Replacements in an antibody Fv against a plant disease resistance protein

The target is a disease resistance protein from the mimosoid clade, possibly one domain of it: MQNGTVAPNVEAIVLDLKDSQRRSPLKVEALSRMRKLRLLIFRNVEFFGVLKDLSWELQHISWHRYPFTSLPSSYRPYNLRELILPDSCITSIWDEKKIPNSSIMDMLKRFSLLKNMNLSGSKDLIKLPNFEGLPYLERLEIE

The starting Fv, with each chain numbered sequentially, is: VH: QVQLVESGGGVVQPGGSLRLSCAASGFTFSDYAMHWVRQVPGKGLEWVAIIGKNGDEKYYADSVQGRFTISRDNSKKTLFLRMNSLRAEDTAVYYCAKVEKPYSGLAYWGQGTLVTVSS VL: DIQMTQSPSTLSASVGDRVTITCRASQGIFNILAWYQQKPGKAPKLLIYKASNLQSGVPSRFSGSGSGTEFTLTITSLQPEDFATYYCQQLVGDYTFGQGTKVEIK

Co-folded model of the target and the binder:
Amino acid sequence: MQNGTVAPNVEAIVLDLKDSQRRSPLKVEALSRMRKLRLLIFRNVEFFGVLKDLSWELQHISWHRYPFTSLPSSYRPYNLRELILPDSCITSIWDEKKIPNSSIMDMLKRFSLLKNMNLSGSKDLIKLPNFEGLPYLERLEIE
Amino acid sequence: QVQLVESGGGVVQPGGSLRLSCAASGFTFSDYAMHWVRQVPGKGLEWVAIIGKNGDEKYYADSVQGRFTISRDNSKKTLFLRMNSLRAEDTAVYYCAKVEKPYSGLAYWGQGTLVTVSS
Amino acid sequence: DIQMTQSPSTLSASVGDRVTITCRASQGIFNILAWYQQKPGKAPKLLIYKASNLQSGVPSRFSGSGSGTEFTLTITSLQPEDFATYYCQQLVGDYTFGQGTKVEIK
Repeated sequence: MQNGTVAPNVEAIVLDLKDSQRRSPLKVEALSRMRKLRLLIFRNVEFFGVLKDLSWELQHISWHRYPFTSLPSSYRPYNLRELILPDSCITSIWDEKKIPNSSIMDMLKRFSLLKNMNLSGSKDLIKLPNFEGLPYLERLEIE
Repeated sequence: QVQLVESGGGVVQPGGSLRLSCAASGFTFSDYAMHWVRQVPGKGLEWVAIIGKNGDEKYYADSVQGRFTISRDNSKKTLFLRMNSLRAEDTAVYYCAKVEKPYSGLAYWGQGTLVTVSS
Repeated sequence: DIQMTQSPSTLSASVGDRVTITCRASQGIFNILAWYQQKPGKAPKLLIYKASNLQSGVPSRFSGSGSGTEFTLTITSLQPEDFATYYCQQLVGDYTFGQGTKVEIK
């Protein structure tokens, strides 16, 4: 990842840092502009700002200690196959209060390819996504 | 060490209202979602409601949706259930309960408080 | 709405018997299922969580298995204190319980 720099053609970001490699928080807004991103892996990375969207081409997300209470309401994970959010701050996968009335069929289709979901250590989680929107889910880990 | 103590049960007429309380101790109350579960005497268990740790997220069983309100006061370490428009089928022992970890089952229960709805 | 169906509703057994109780979900719930024991006049006690994990303080004669839609609670050598009613509960959607299985002295 080009830290603090928008690189719209970037297809993968892997910041898998050891504790000794931790650094100052990175501005999260840049991720919303990386529309070609297919792979995202964060460990021991801190962010600040508001996450408004993610690349709809993402196939794999592994974001340890995801700091937000839900995924961005505008995000459409049509290509996502793995969602790995260990020790996250999520309370629900989607903030249903921010979803327009006309998008209920859209909600049901968002995770159309998702096969693996890991929410282990996400202590604040009280609602899972609707089963109808997870037709291919094969593995759900919640420890 | 974890203790949950329900109170506020009693006899009420159909159409009436009642508020149940659950006093919590022995854990950091504001870190946990809380549940209400009820049981008609001699019958099985029925889940009633859940509230998230901050009180913002609430979910209800279909049988009580629109009539019951779950709430909490984290400063007083107290969980509440306000029951309106009570019906005979709401007669039950009401338990508050909590998980040890999310989705790992209800590890801690209170003793229950009886609500009787009768004319 | 996920419906949970237990089988049998009532089971007669003797001390020392192997007892098996089944629970069927109306749709897939992965392994997000709990088993409880309840004695008359008492609150339920958690036995098994996430289908197969033994809760702390529960005797090892209790075990759980299954995933998806079919789940089993097994007691390998029934003790006098095990005569009780047993419930399954799914924790995926609306937290519904099975109707219960009463285990009685034969």

All structures and binding changes here come from computed predictions, not measurements.

The first mutant has Y to T at VH position 59, G to A at VL position 28 and F to Y at VL position 30. VH Y59 lies against target I126 and K127, VL G28 grazes F131, and VL F30 rests on F131, L137 and L140. Predicted affinity decreases, and the starting design remains the template. No reliable complex is modelled, but losing one ring and putting a hydroxyl near hydrophobic residues could both be costly.

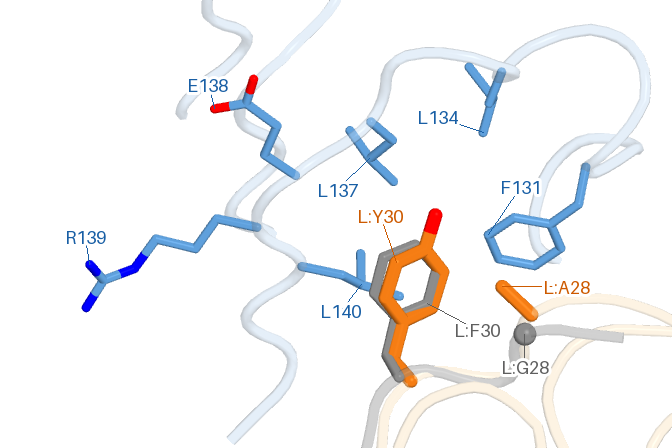
VL F30Y and G28A near target F131, L137 and L140, with old side chains gray, new ones orange and target residues blue. In every panel, a dashed line is a polar contact in that particular model; the discussion ignores those that don't recur across predictions.

Next come E to K at VH position 57 and Y to F at VH position 103. E57 touches target T91 and I126 and hydrogen-bonds to T91, while Y103 contacts L125, L128 and I142 and bonds to the K127 backbone. Predicted affinity increases sharply, making this the template. K57 keeps both neighbors and bonds to S92 instead. F103 gives up its hydrogen bond but adds contact with I126 and K127. A nonpolar ring plausibly suits this hydrophobic patch, though either replacement could explain the gain.

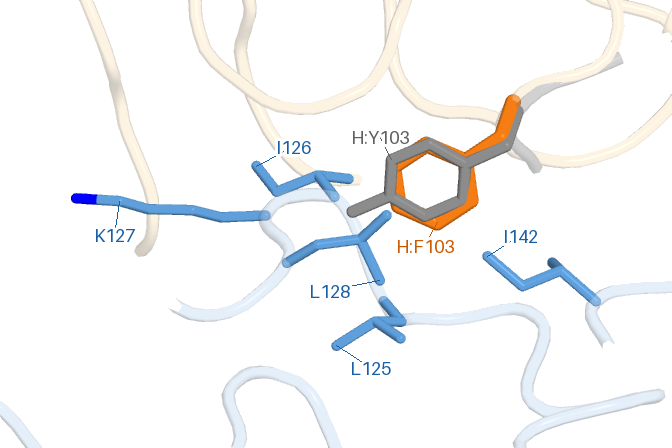
VH Y103F among target L125, I126, K127, L128 and I142.

Another mutant changes VH CDR-H2, with I to Y at position 50, G to H at position 52 and Y to S at position 59. All three old residues meet target I126, G52 only lightly, and Y59 also reaches K127. There is a large decrease in predicted affinity, with no dependable pose. Two new rings may crowd I126, while serine removes an existing contact surface.

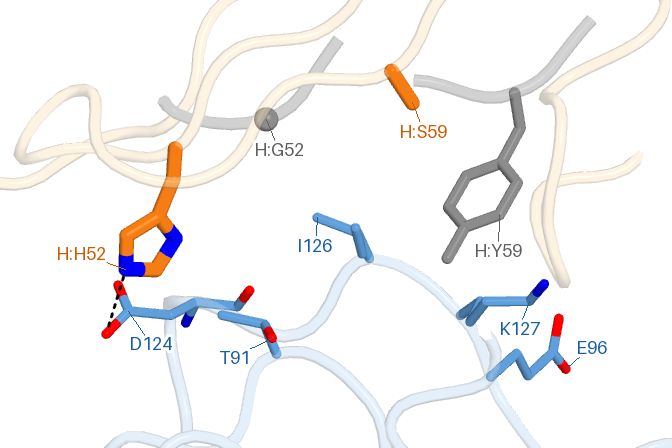
VH G52H and Y59S near target I126 and K127.

In VL, G to D at position 28 accompanies F to L at position 30. G28 skims target F131, and F30 now covers F131, L137, R139 and L140. Predicted affinity decreases greatly, and the complex is uncertain. Leucine may cover too little of this patch, or aspartate may be unwelcome beside it.

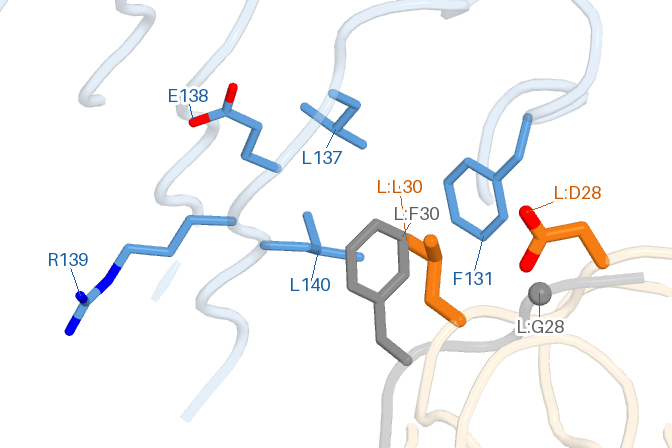
VL F30L and G28D near target F131, L137, R139 and L140.

The next mutant combines K to Y at VH position 53, F to W at VH position 103 and F to Y at VL position 30. K53 forms a salt bridge with target D124, and the phenylalanines occupy their two hydrophobic patches. The predicted decrease in affinity is large. Without a trustworthy pose, the lost charge and the enlarged rings are all suspects.

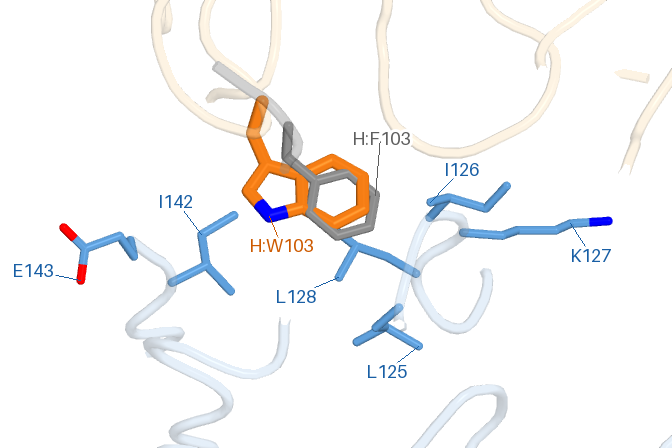
VH F103W beside target L125, L128 and I142.

Now VL takes F to E at position 30, the residue lying on target F131, L137, R139 and L140, and K to W at position 50, where lysine hydrogen-bonds to the I142 backbone. Predicted affinity decreases steeply, leaving no reliable structure. A carboxylate probably fits poorly among leucines, and tryptophan may not reproduce lysine's bond.

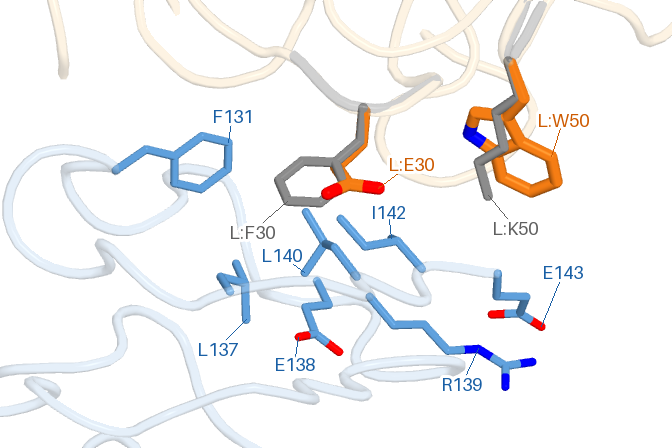
VL F30E and K50W, overlaid on the template's pose, near target F131, L137, L140 and I142.

The following replacements are I to L at VL position 32 and V to S at VL position 92. I32 lightly touches target L128, L140 and I142, and V92 sits against F131. Predicted affinity increases, and the mutant becomes the template. Both new residues make only faint contacts, L32 with L128 and L140, and S92 with L128, P129 and F131. VL Q27 gains a hydrogen bond to N130, while VH K53 and P102 lose packing against D124 and K123. A small repositioning may help, but the contacts give no clear explanation.

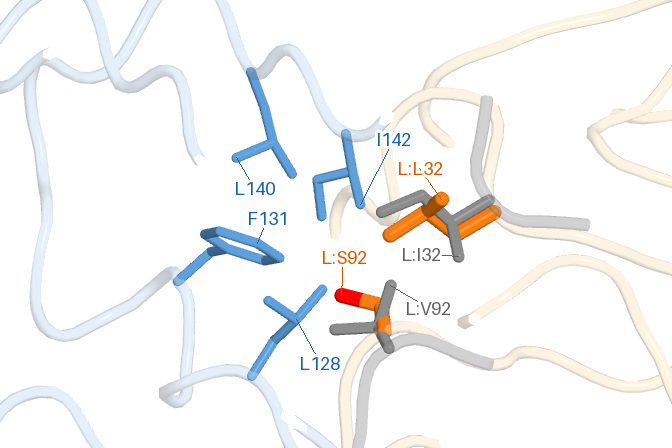
VL V92S and I32L near target L128, F131, L140 and I142.

Three VH residues without steady target contact change next: Y to N at position 32, P to V at position 102 and S to N at position 104. Again predicted affinity increases, and all three are carried forward. V102 brushes target K123, L125 and I126, while neither asparagine makes lasting contact. VL Y95 gains contact with K127, as VH K57 leaves I126 and VL F30 leaves F131. Removing proline might let CDR-H3 settle differently, though its effect is not isolated. In this template, VH K57 forms a salt bridge with target E96, and VH Y59 hydrogen-bonds to the same glutamate.

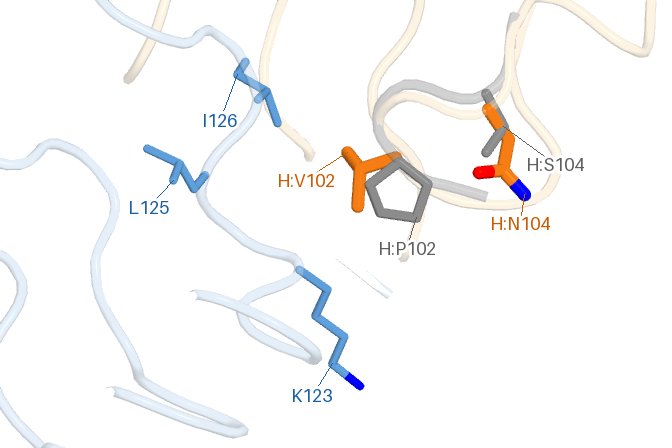
VH P102V and S104N near target K123, L125 and I126.

A further mutant has I to V at VH position 50, which contacts target I126, and F to I at VH position 103, which spans L125 through L128 and I142. The result is a decrease in predicted affinity. V50 hardly reaches I126, and I103 retains only L128 and I142. VH K57 and Y59 exchange E96 for T69 and S92, respectively. The smaller side chains seem to underfill the interface.

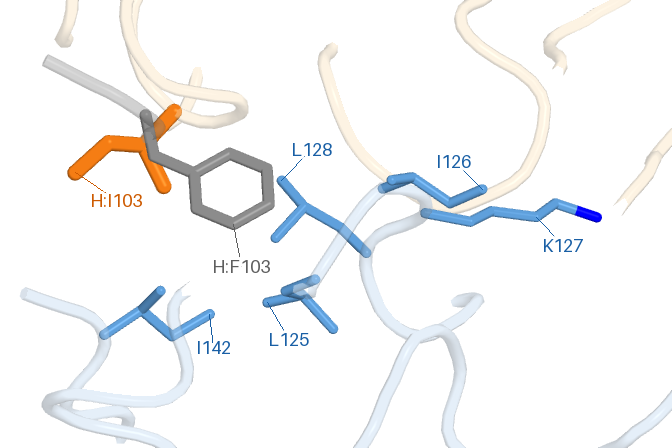
VH F103I among target L125, I126, K127, L128 and I142.

Y to F at VH position 59 is paired with S to K at VL position 92. Y59 bonds to target E96 and lies against I126 and K127, while S92 grazes L128 and P129. Predicted affinity decreases markedly, with no credible pose. Phenylalanine lacks the hydroxyl that bonds to E96, and lysine may be too long for position 92.

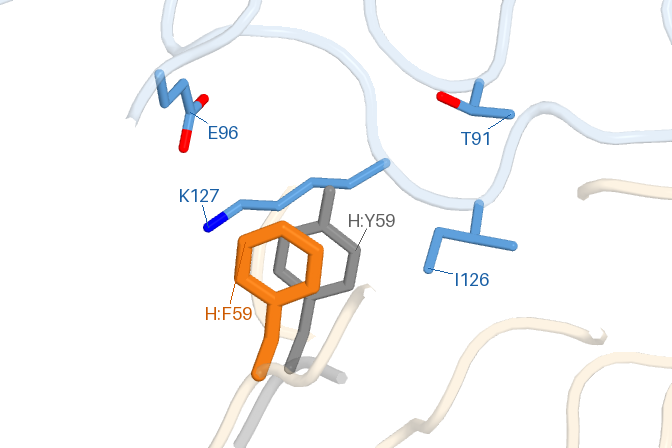
VH Y59F near target E96, I126 and K127.

Y to S at VH position 59, the partner of target E96, I126 and K127, now comes with D to H at VL position 94, which lightly touches K127. Here predicted affinity decreases. Neither new residue holds a steady contact, and VH K57 loses its salt bridge, although VL F30 and L32 pick up F131. Serine's hydroxyl apparently cannot substitute without tyrosine's reach.

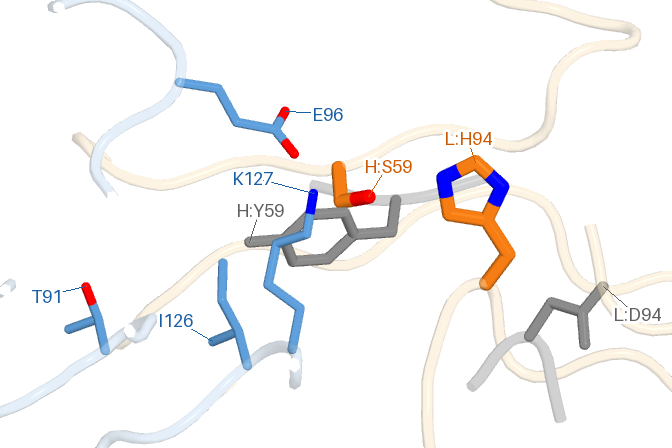
VH Y59S and VL D94H near target E96, I126 and K127.

In VH CDR-H3, V to D at position 102 joins F to S at position 103. V102 skims target K123, L125 and I126, beside the broad patch that F103 covers. A large decrease in affinity is predicted, and the pose is unresolved. Two polar residues probably leave this hydrophobic surface without a partner.

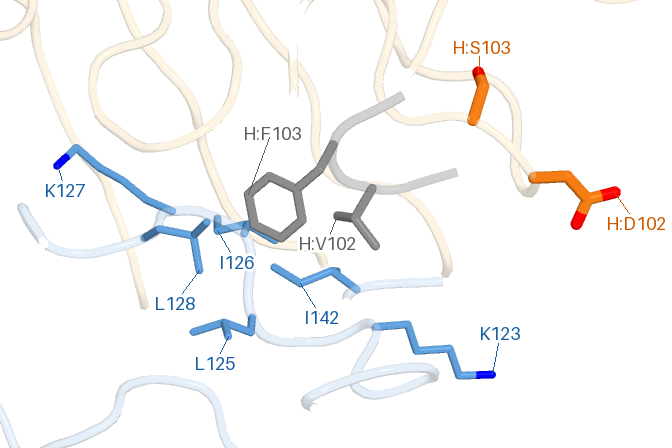
VH F103S and V102D, overlaid on the template's pose, near target L125, I126, L128 and I142.

Next are F to W at VH position 103, on that same patch, and K to V at VL position 50, the hydrogen-bond donor to target I142. Predicted affinity decreases strongly. W103 keeps L125, L128 and I142 but loses I126 and K127, and V50 makes no steady contact. VH K101 gains a bond to the E143 backbone, but both links to E96 disappear. The larger ring may displace the binder, and valine cannot replace lysine's bond.

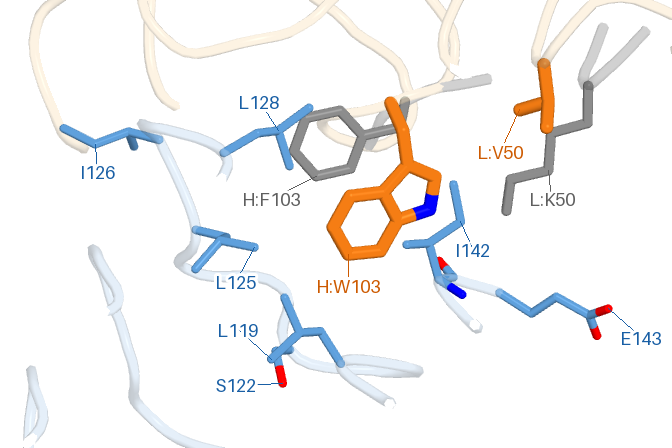
VH F103W and VL K50V near target L125, L128, I142 and E143.

Another mutant carries Y to R at VH position 59, F to M at VL position 30 and L to W at VL position 32. Y59 meets target E96, I126 and K127, F30 covers L137, R139 and L140, and L32 grazes L128, L140 and I142. The decrease in predicted affinity is large. W32 packs against its old neighbors and F131, but M30 touches only F131 and L137, and R59 brings positive charge close to K127. Bonds to E96, N130 and I142 are lost. Repulsion and displacement likely outweigh the added packing.

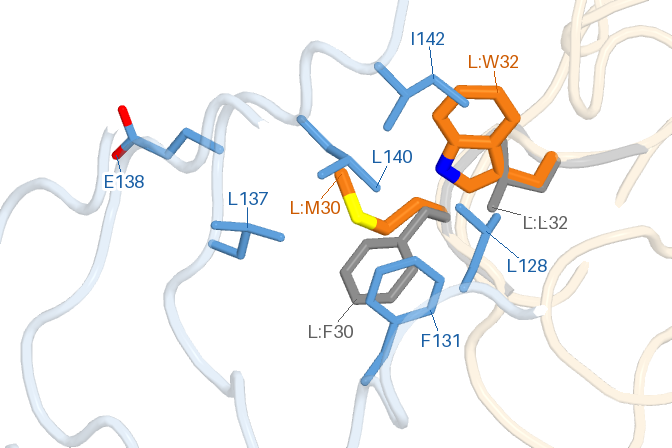
VL F30M and L32W near target L128, F131, L137 and L140, with the old binder overlaid on the new pose.

Two lysines change next, K to I at VH position 53 and K to Y at VL position 50. The former pairs with target D124, and the latter bonds to the I142 backbone. Predicted affinity decreases substantially. I53 still touches D124 and bonds to it through its own backbone, while Y50 lies against E143. These contacts seem poor substitutes for those of the charged amines.

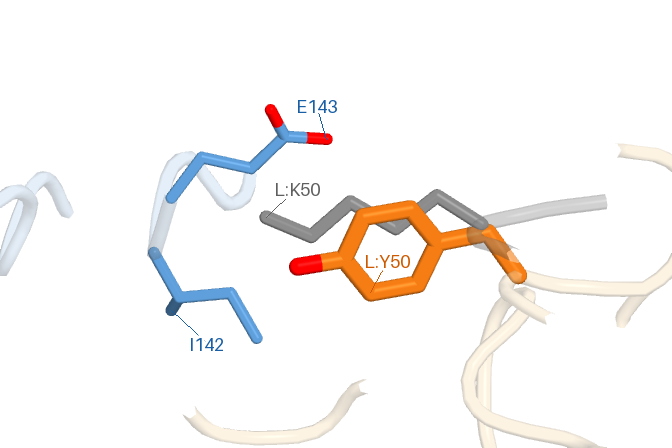
VL K50Y beside target I142 and E143.

Y to H at VH position 59, against target E96, I126 and K127, is combined with G to S at VL position 93, which brushes K127 and L128. Predicted affinity decreases heavily. H59 retains only K127, and VH K57 loses E96. S93 keeps glycine's light contacts, and VL S92 gains a backbone bond to L128. The shorter ring probably cannot span E96 and I126.

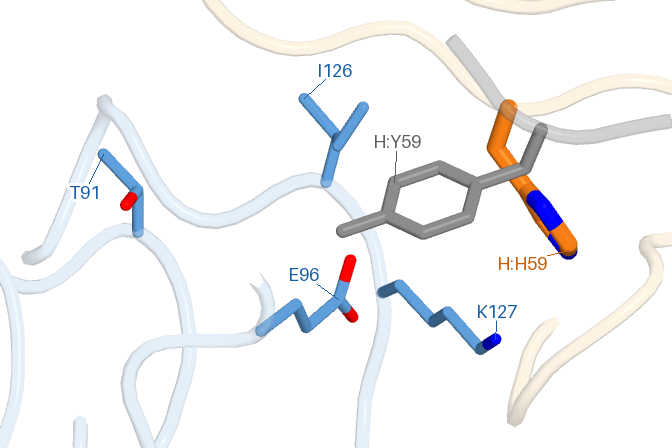
VH Y59H near target E96, I126 and K127.

The best design carries VH N32, K57, V102, F103 and N104 with VL L32 and S92. Its modelled interface is confident, and its predicted affinity is far above the starting design's: VH: QVQLVESGGGVVQPGGSLRLSCAASGFTFSDNAMHWVRQVPGKGLEWVAIIGKNGDKKYYADSVQGRFTISRDNSKKTLFLRMNSLRAEDTAVYYCAKVEKVFNGLAYWGQGTLVTVSS VL: DIQMTQSPSTLSASVGDRVTITCRASQGIFNLLAWYQQKPGKAPKLLIYKASNLQSGVPSRFSGSGSGTEFTLTITSLQPEDFATYYCQQLSGDYTFGQGTKVEIK

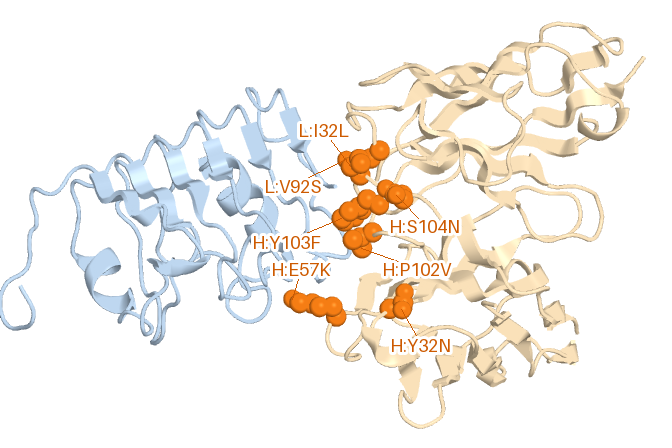
The whole final complex, with the target pale blue, the binder pale orange and side chains that differ from the start as orange spheres.

The predictions favor phenylalanine at VH 103, against target L125 through L128 and I142, and at VL 30, against L137, R139 and L140. Around I126 and K127 they favor VH I50, VH Y59 and VL Y95, with Y59 also bonding to E96. Polar anchors complete the interface: lysines at VH 53 for D124, VH 57 for E96 and VL 50 for the I142 backbone, plus VL Q27 for N130. They disfavor resizing the two phenylalanines or making them polar, replacing VH Y59, and removing the anchoring lysines. Because every mutant combines replacements, these single-position preferences remain inferences.